Changing an antibody Fv against a Kordiimonadales thioesterase

The binder covers a surface of the thioesterase made of a helix end, neighboring strands and loops, and the C-terminal tail, where nonpolar patches lie among charged side chains. Every structure and outcome here is a computational prediction; none is measured.

Target: MVARRATPEMVAVAAPPEGFVPILSNSSFAWENGPIFEKAGPVPMRGFRVAERHINAGGVCHGGMMMTFADILLAHAVMTVADPPFVTARLTTDFIDAARLGDWVEGEAECGGEADGLVAVSAKITANGRLVASASALFKLLRRR

Starting binder: VH: DVQLQESGPGLVKPSQSLSLTCSVTGYSIETGYTLNWIRQFPGNKLEWMGYIKESGVTLYNPSLKNRVSITRDTSKNQFFLKLNSVTAEDTARYYCTRSEDSLAYWGQGTLVTVSA VL: DIVMTQSQKFMSTSVGDRVSITCKASQNKFFLVAWYQQKPGQSPKLLIYSSSNRHTGVPDRFTGSGSGTDFTLTINNMKSEDLADYFCQQRHRGFFTFGAGTKLELK

Here is the predicted structure of the unmutated complex.
Amino acid sequence: MVARRATPEMVAVAAPPEGFVPILSNSSFAWENGPIFEKAGPVPMRGFRVAERHINAGGVCHGGMMMTFADILLAHAVMTVADPPFVTARLTTDFIDAARLGDWVEGEAECGGEADGLVAVSAKITANGRLVASASALFKLLRRR
Amino acid sequence: DVQLQESGPGLVKPSQSLSLTCSVTGYSIETGYTLNWIRQFPGNKLEWMGYIKESGVTLYNPSLKNRVSITRDTSKNQFFLKLNSVTAEDTARYYCTRSEDSLAYWGQGTLVTVSA
Amino acid sequence: DIVMTQSQKFMSTSVGDRVSITCKASQNKFFLVAWYQQKPGQSPKLLIYSSSNRHTGVPDRFTGSGSGTDFTLTINNMKSEDLADYFCQQRHRGFFTFGAGTKLELK
Repeated sequence: MVARRATPEMVAVAAPPEGFVPILSNSSFAWENGPIFEKAGPVPMRGFRVAERHINAGGVCHGGMMMTFADILLAHAVMTVADPPFVTARLTTDFIDAARLGDWVEGEAECGGEADGLVAVSAKITANGRLVASASALFKLLRRR
Repeated sequence: DVQLQESGPGLVKPSQSLSLTCSVTGYSIETGYTLNWIRQFPGNKLEWMGYIKESGVTLYNPSLKNRVSITRDTSKNQFFLKLNSVTAEDTARYYCTRSEDSLAYWGQGTLVTVSA
Repeated sequence: DIVMTQSQKFMSTSVGDRVSITCKASQNKFFLVAWYQQKPGQSPKLLIYSSSNRHTGVPDRFTGSGSGTDFTLTINNMKSEDLADYFCQQRHRGFFTFGAGTKLELK
């Protein structure tokens, strides 16, 4: 397990809005697609700056990156009611508009409920304040081994 | 073994600040988990005061009206509670805890009395 | 504000009994409730998390159940070491809220 935190230089390049701090990246996948940021408060919020490495062949943020971000954001919502370990059981993303190079993408998430160890979560995701995606997920709570 | 131990003055005068330290052993506090301060009043009522995440992000109980701050020193593996403008109603046993399967890890607690 | 209400402050019981301690949330927000045991002079000890999961080392005579606004901690085959205060707790938007506690006493 390789846990990494964005350097001050990486944070400066990402230029997050006030109140956002980098999260601890617990995987190479999250690290390579980060830095991802969180904001203090009761509302589960995460964000990232669209960079060149996120751009698809059509010149906009890759749908896969948007889904990666949605999964990370929605996991944060689960943490408002439960603790790890848990895993993604289902992720559904509606792509509404494009996020573009240099956009600040952020999302607000909420926990909608739990049954039989499945936690339902949803989020709206904006790029520079413009709605670009909505997502929902089911996370399976795991027992500690 | 993960262990948490509270320390600080047991007596604080009204209008002053209460400052407590939680010393953590068994893991590094910057590598994960959310750390909390919880107090228990005479009569056994428990009140969550706030937390600090491994990222340094904090969340506070709004009932404390901005009197509370939680900070840490990762080089010493410690985190801290500061409660400003205390009154006799802040007399309680103060616990530090770590979130895992809810609040699985608790310190022994330290009694703080607020008295003139 | 979410309030967790344990309507019985005291419960009298005997060794061997089945005991049910209840906790009611003031709003239906799909809570995952935790239960804690506290003996005199000790810190609270986690028994149940996520409404029904026993924490490591907790005897199987302790079970948690409930959903919506109504939650129950059940002790089957009550033992003398189970005499303690019991607290429910929920987490919503990161905020933790505890019930006022139920004290289990011998008849």

Numbering runs sequentially along each chain. Binder residues are marked VH or VL, and unmarked residues are the target's. Each candidate is built on and compared with the reference, the best design so far.

1. Q: Does VH L59F/D101H with VL F95I make a weaker binder? A: Yes, weaker by prediction. VH His101 trades the aspartate's salt bridge with Arg144 for contacts along Val81 to Asp83, and VL Ile95 loses hold of Pro42. VH Phe59 still meets Gly41 and Pro42. Either loss could matter.

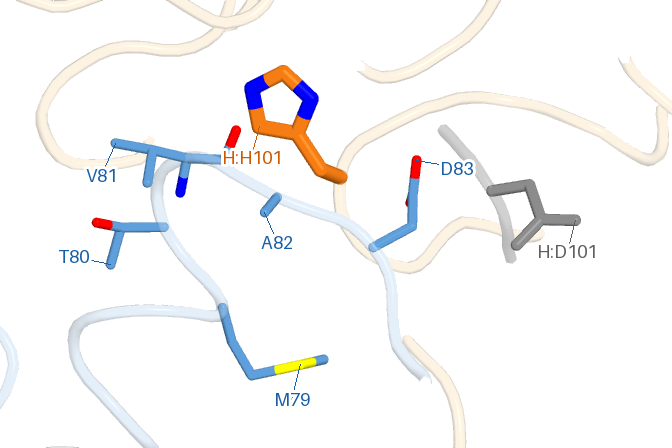
VH D101H near target Val81 to Asp83, with the old binder overlaid on the new pose, the old side chain gray, the new orange and target residues blue. Throughout, dashed lines are the polar contacts of just the one model drawn; some don't hold up in repeat predictions, and the text doesn't count them.

2. Q: Would you estimate that VL F30V strengthens, weakens or preserves binding? A: Strengthens, by the computed estimate. VL Phe30 in CDR-L1 rests against Gly113, whereas valine makes no lasting contact, so the contacts do not explain the gain. This becomes the reference.

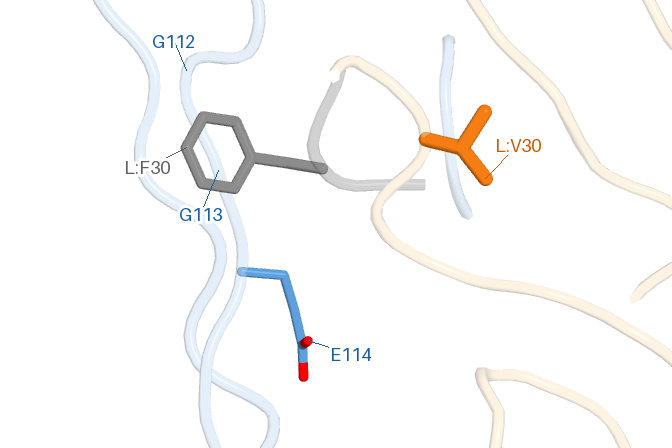
VL F30V near target Gly112, Gly113 and Glu114.

3. Q: How would VH K53R with VL F31L/R93K change engagement? A: It strengthens predicted engagement. VH Arg53 in CDR-H2 keeps the salt bridge with Glu38 and now also lies against that residue. VL Leu31 gives up Cys111 and Gly112, keeps Gly113 and reaches Val81, while VL Lys93 only grazes Pro42 and Thr80. No single change can take the credit, and all carry forward.

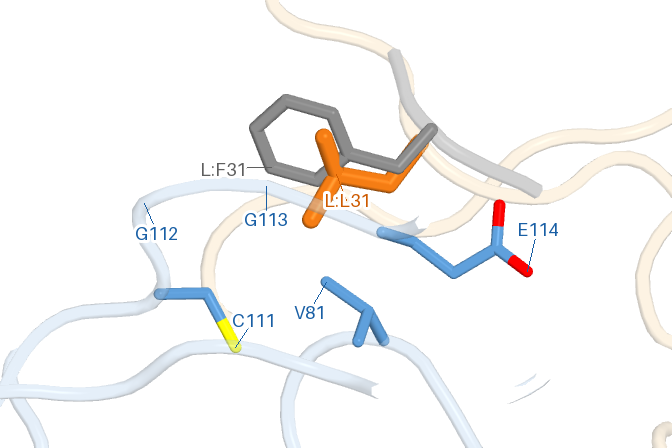
VL F31L beside target Val81 and Cys111 to Glu114.

4. Q: Is the binder weaker with VL T56R? A: Not weaker, just about equivalent in the prediction. VL Thr56 in CDR-L2 has no stable contact, and arginine merely brushes Arg144 and Arg145, probably too lightly for the like charges to matter. The reference stays.

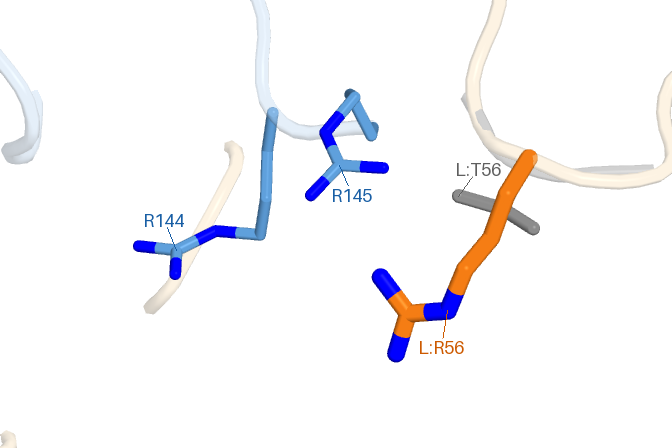
VL T56R near target Arg144 and Arg145.

5. Q: What is your estimate for VL R91H? A: It greatly weakens predicted binding, and no reliable pose emerges. VL Arg91 in CDR-L3 hydrogen-bonds to the backbone of Met79 and Ala82, lies along Thr80 to Ala82, and forms a salt bridge with Asp83. Histidine, shorter and mostly neutral, probably cannot cap this helix end as arginine does.

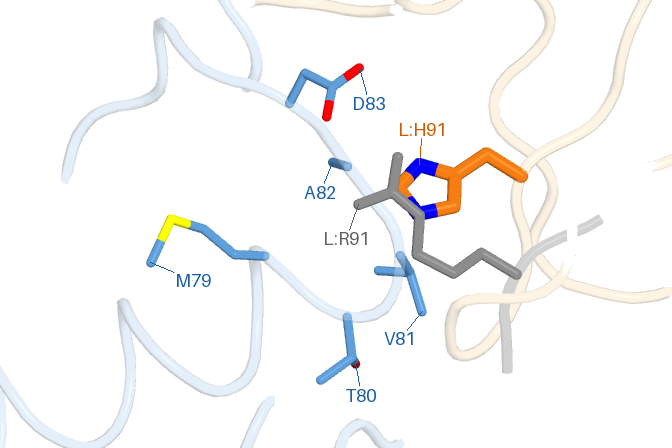
VL R91H at target Met79 to Asp83.

6. Q: What does VL L31S/L32F/K93N do to engagement? A: It sharply weakens predicted engagement. In the reference, VL Leu31 and VL Leu32 cover Val81, along with Gly113 and Glu114 respectively. A small polar serine may leave that patch bare, but without a dependable pose the cause is uncertain.

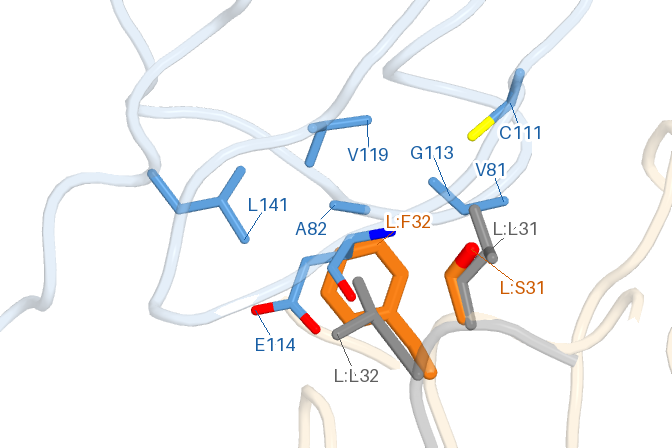
VL L32F and L31S near target Val81, Gly113 and Glu114.

7. Q: Might VL S50T make a weaker binder? A: No, the prediction is about level. Threonine's extra methyl turns a glancing touch on Leu141 into real packing, apparently too small an addition to count. The reference keeps serine.

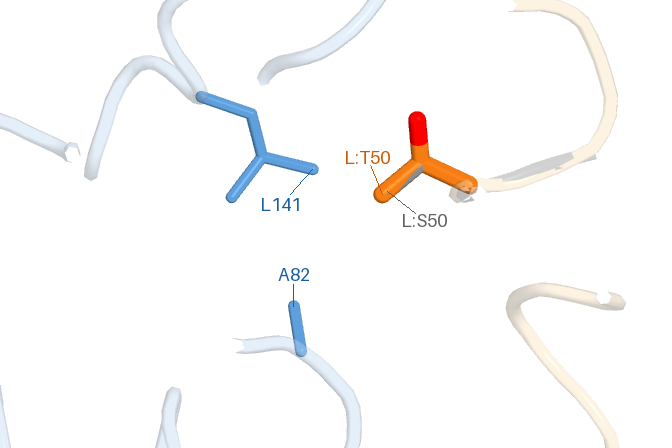
VL S50T beside target Ala82 and Leu141.

8. Q: Does VH S55Y with VL R54T/F95Q strengthen, weaken or preserve binding? A: Weakens it greatly, by the computed estimate. The changes remove VH Ser55, which hydrogen-bonds to Glu38, VL Phe95, which rests on Pro42, and VL Arg54, which skims Arg143. The candidate cannot be placed with confidence, so the blame remains unassigned.

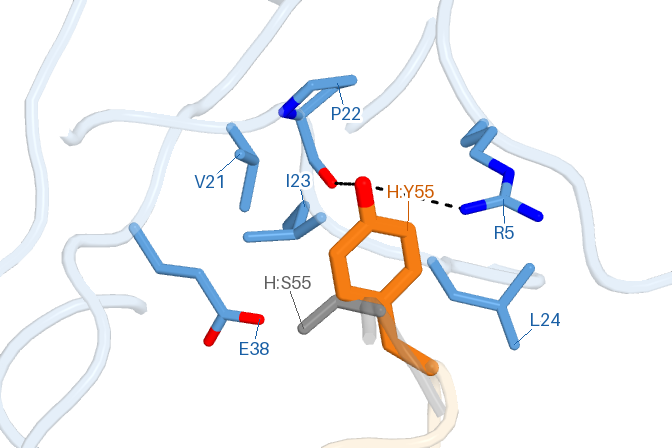
VH S55Y near target Arg5, Leu24 and Glu38.

9. Q: How would VH T31I with VL L32F/K93N alter engagement? A: It weakens predicted engagement. VL Phe32 adds Ala82, Val119 and Leu141 to the leucine's contacts, while VH Ile31 and VL Asn93 stay marginal. Wider contact need not mean better fit, and these contacts do not explain the loss. Candidate 6 shares both VL changes and fares worse still, hinting that its VL Ser31 adds harm.

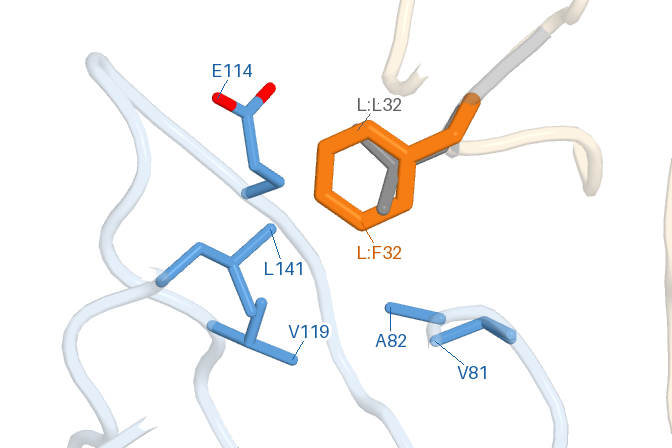
VL L32F among target Val81, Ala82, Glu114, Val119 and Leu141.

10. Q: Do we get a weaker binder from VH D101N with VL L31H/Y49D? A: Yes, weaker as modelled. Neutral VH Asn101 shifts to Val81 through Asp83, and both it and VH Glu100 are left without salt bridges to Arg144. VL Asp49 drops the tyrosine's hydrogen bond to the Arg144 backbone and brings negative charge near Asp83. VL His31 loses Val81. As in candidate 1, giving up VH Asp101 may be part of the cost.

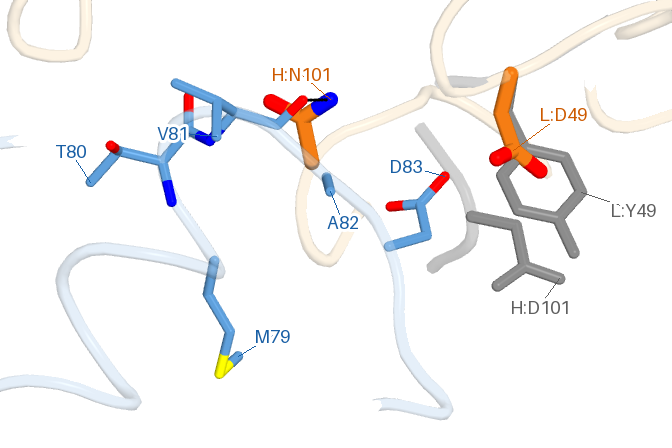
VH D101N and VL Y49D near target Met79 to Asp83, with the old binder overlaid on the new pose.

11. Q: How would you estimate binding with VL G94K? A: Much weaker by prediction, with no trustworthy pose. VL Gly94 in CDR-L3 makes a backbone-to-backbone hydrogen bond with Thr80. Lysine has the same backbone atoms, so the likely trouble is its bulk, or a loop shape that needs glycine's flexibility.

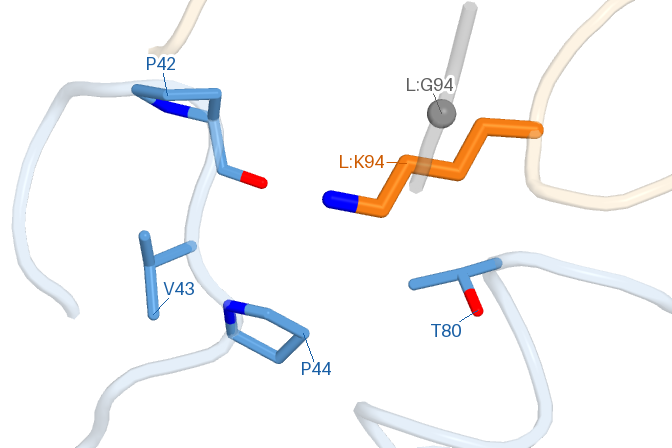
VL G94K near target Pro42, Val43 and Thr80.

12. Q: How does engagement respond to VH T31I/V57S with VL K93E? A: Predicted engagement weakens greatly. VH Val57 lies against Glu38 and Ala40, but serine only grazes Glu38, and VH Arg53 loses its salt bridge there. VH Ile31 makes no lasting contact and VL Glu93 stays peripheral. A loosened grip around Glu38 is a plausible cause.

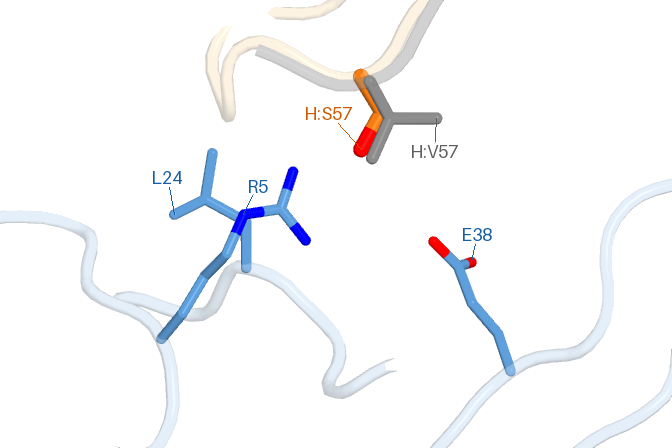
VH V57S near target Leu24 and Glu38, with the old binder overlaid on the new pose.

13. Q: Would VH L59I with VL S50A/R91T leave a weaker binder? A: Yes, far weaker by prediction, and the pose is unresolved. The changes affect contacts with Gly41, Pro42 and Leu141, but candidate 5 points to VL Thr91 as the main suspect. Threonine has neither the reach nor the charge to bridge to Asp83.

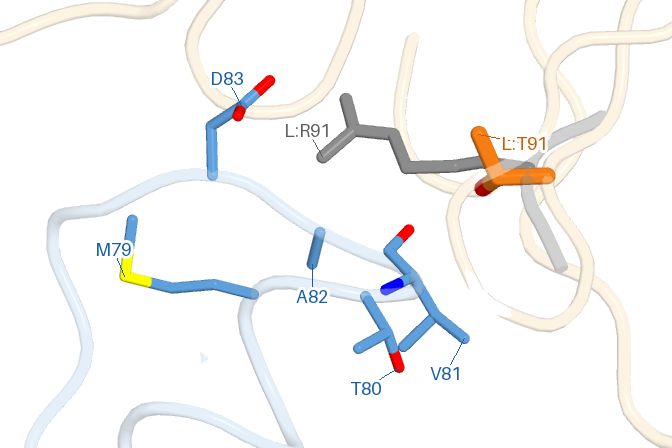
VL R91T at target Met79 to Asp83, overlaid on the earlier design's pose.

14. Q: Does VL L31W/N53W/K93R strengthen, weaken or preserve binding, in your estimate? A: Strengthens, by the computed estimate. VL Trp31 spans Val81 and Cys111 through Glu114, where the glycines leave backbone open to a flat ring. VL Trp53 extends the asparagine's contact with Arg143 to Leu141 and Leu142. The restored VL Arg93 touches only lightly. The tryptophans plausibly drive the gain, though neither is tested alone. This becomes the reference.

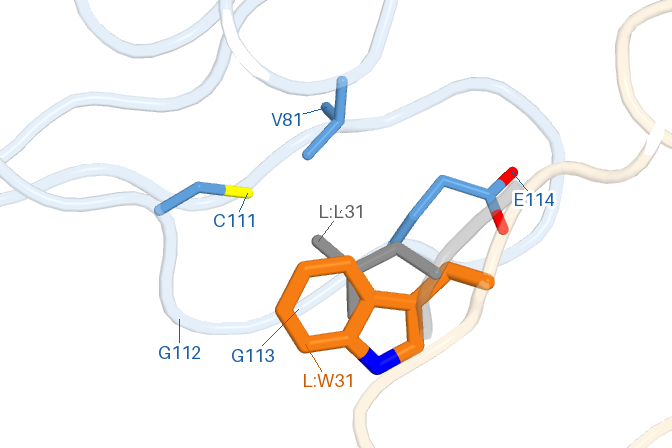
VL L31W beside target Val81 and Cys111 to Glu114.

15. Q: How would VH G32K/S55Y/L59S change engagement? A: It greatly weakens predicted engagement. VH Tyr55 abandons Glu38 for Ala3, Leu24 and Asn26, VH Ser59 lets go of Gly41 and Pro42, and VH Lys32 finds no steady partner. Neighboring contacts with Glu38 and Arg5 also vanish, suggesting that CDR-H2 is displaced. The reference stays.

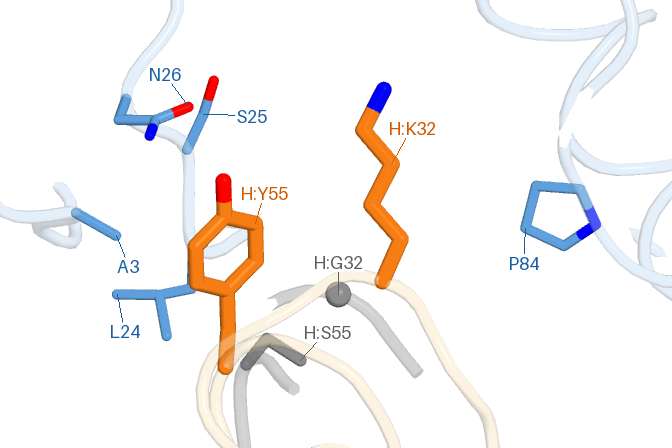
VH S55Y and G32K near target Ala3, Leu24 and Asn26, with the old binder overlaid on the new pose.

16. Q: Is VH E30W/S55N/S102I a weaker binder? A: Yes, much weaker as predicted. VH Asn55 keeps the Glu38 hydrogen bond and adds one to the Pro22 backbone, VH Trp30 gains a backbone bond to Arg5, and VH Ile102 keeps its backbone bond to Asp83. VL Leu32 loses Val81 and VL Arg54 loses its bond to Arg143, but the contacts do not account for so large a drop.

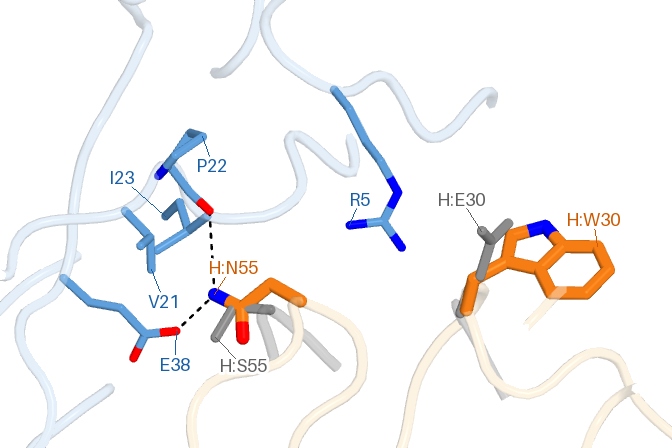
VH S55N and E30W near target Arg5, Pro22 and Glu38.

The best design is candidate 14, predicted to bind far better than the start, with a confidently modelled interface. It differs by VH K53R and VL F30V/F31W/N53W.

Final binder: VH: DVQLQESGPGLVKPSQSLSLTCSVTGYSIETGYTLNWIRQFPGNKLEWMGYIRESGVTLYNPSLKNRVSITRDTSKNQFFLKLNSVTAEDTARYYCTRSEDSLAYWGQGTLVTVSA VL: DIVMTQSQKFMSTSVGDRVSITCKASQNKVWLVAWYQQKPGQSPKLLIYSSSWRHTGVPDRFTGSGSGTDFTLTINNMKSEDLADYFCQQRHRGFFTFGAGTKLELK

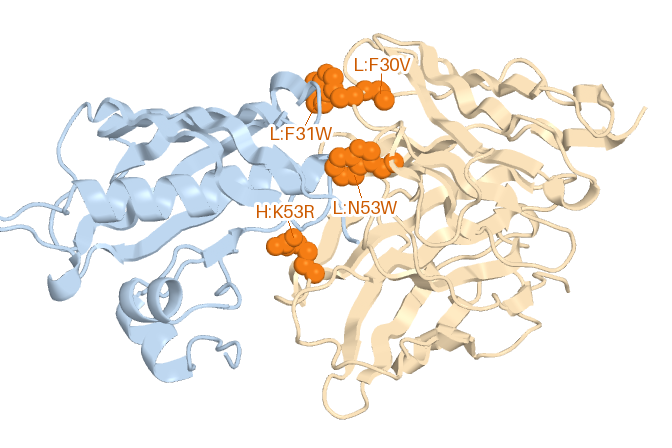
The final complex, with the target pale blue, the binder pale orange and side chains that differ from the start as orange spheres.

What does this target want? The predictions most clearly favor VL Arg91 and VL Gly94 at the helix end from Met79 to Asp83, since changing either alone is very costly. They also favor broad aromatic faces at VL 31, over Val81 and the glycine-rich strand, and at VL 53, by Leu141 to Arg143, with leucine kept at VL 32 and valine at VL 30.

On evidence from combined changes, they favor VH Arg53, a small polar VH Ser55 and a nonpolar VH Val57 around Glu38. Pro42 suits the hydrophobic VH Leu59 and VL Phe95, and Arg144 suits the acidic VH Glu100 and VH Asp101.

The predictions discourage bulk at VH 55 or VL 94, small polar replacements for the nonpolar contacts, loss of acidic charge by Arg144, and new acidic charge by Asp83. Extra contacts alone are no guarantee of better predicted binding.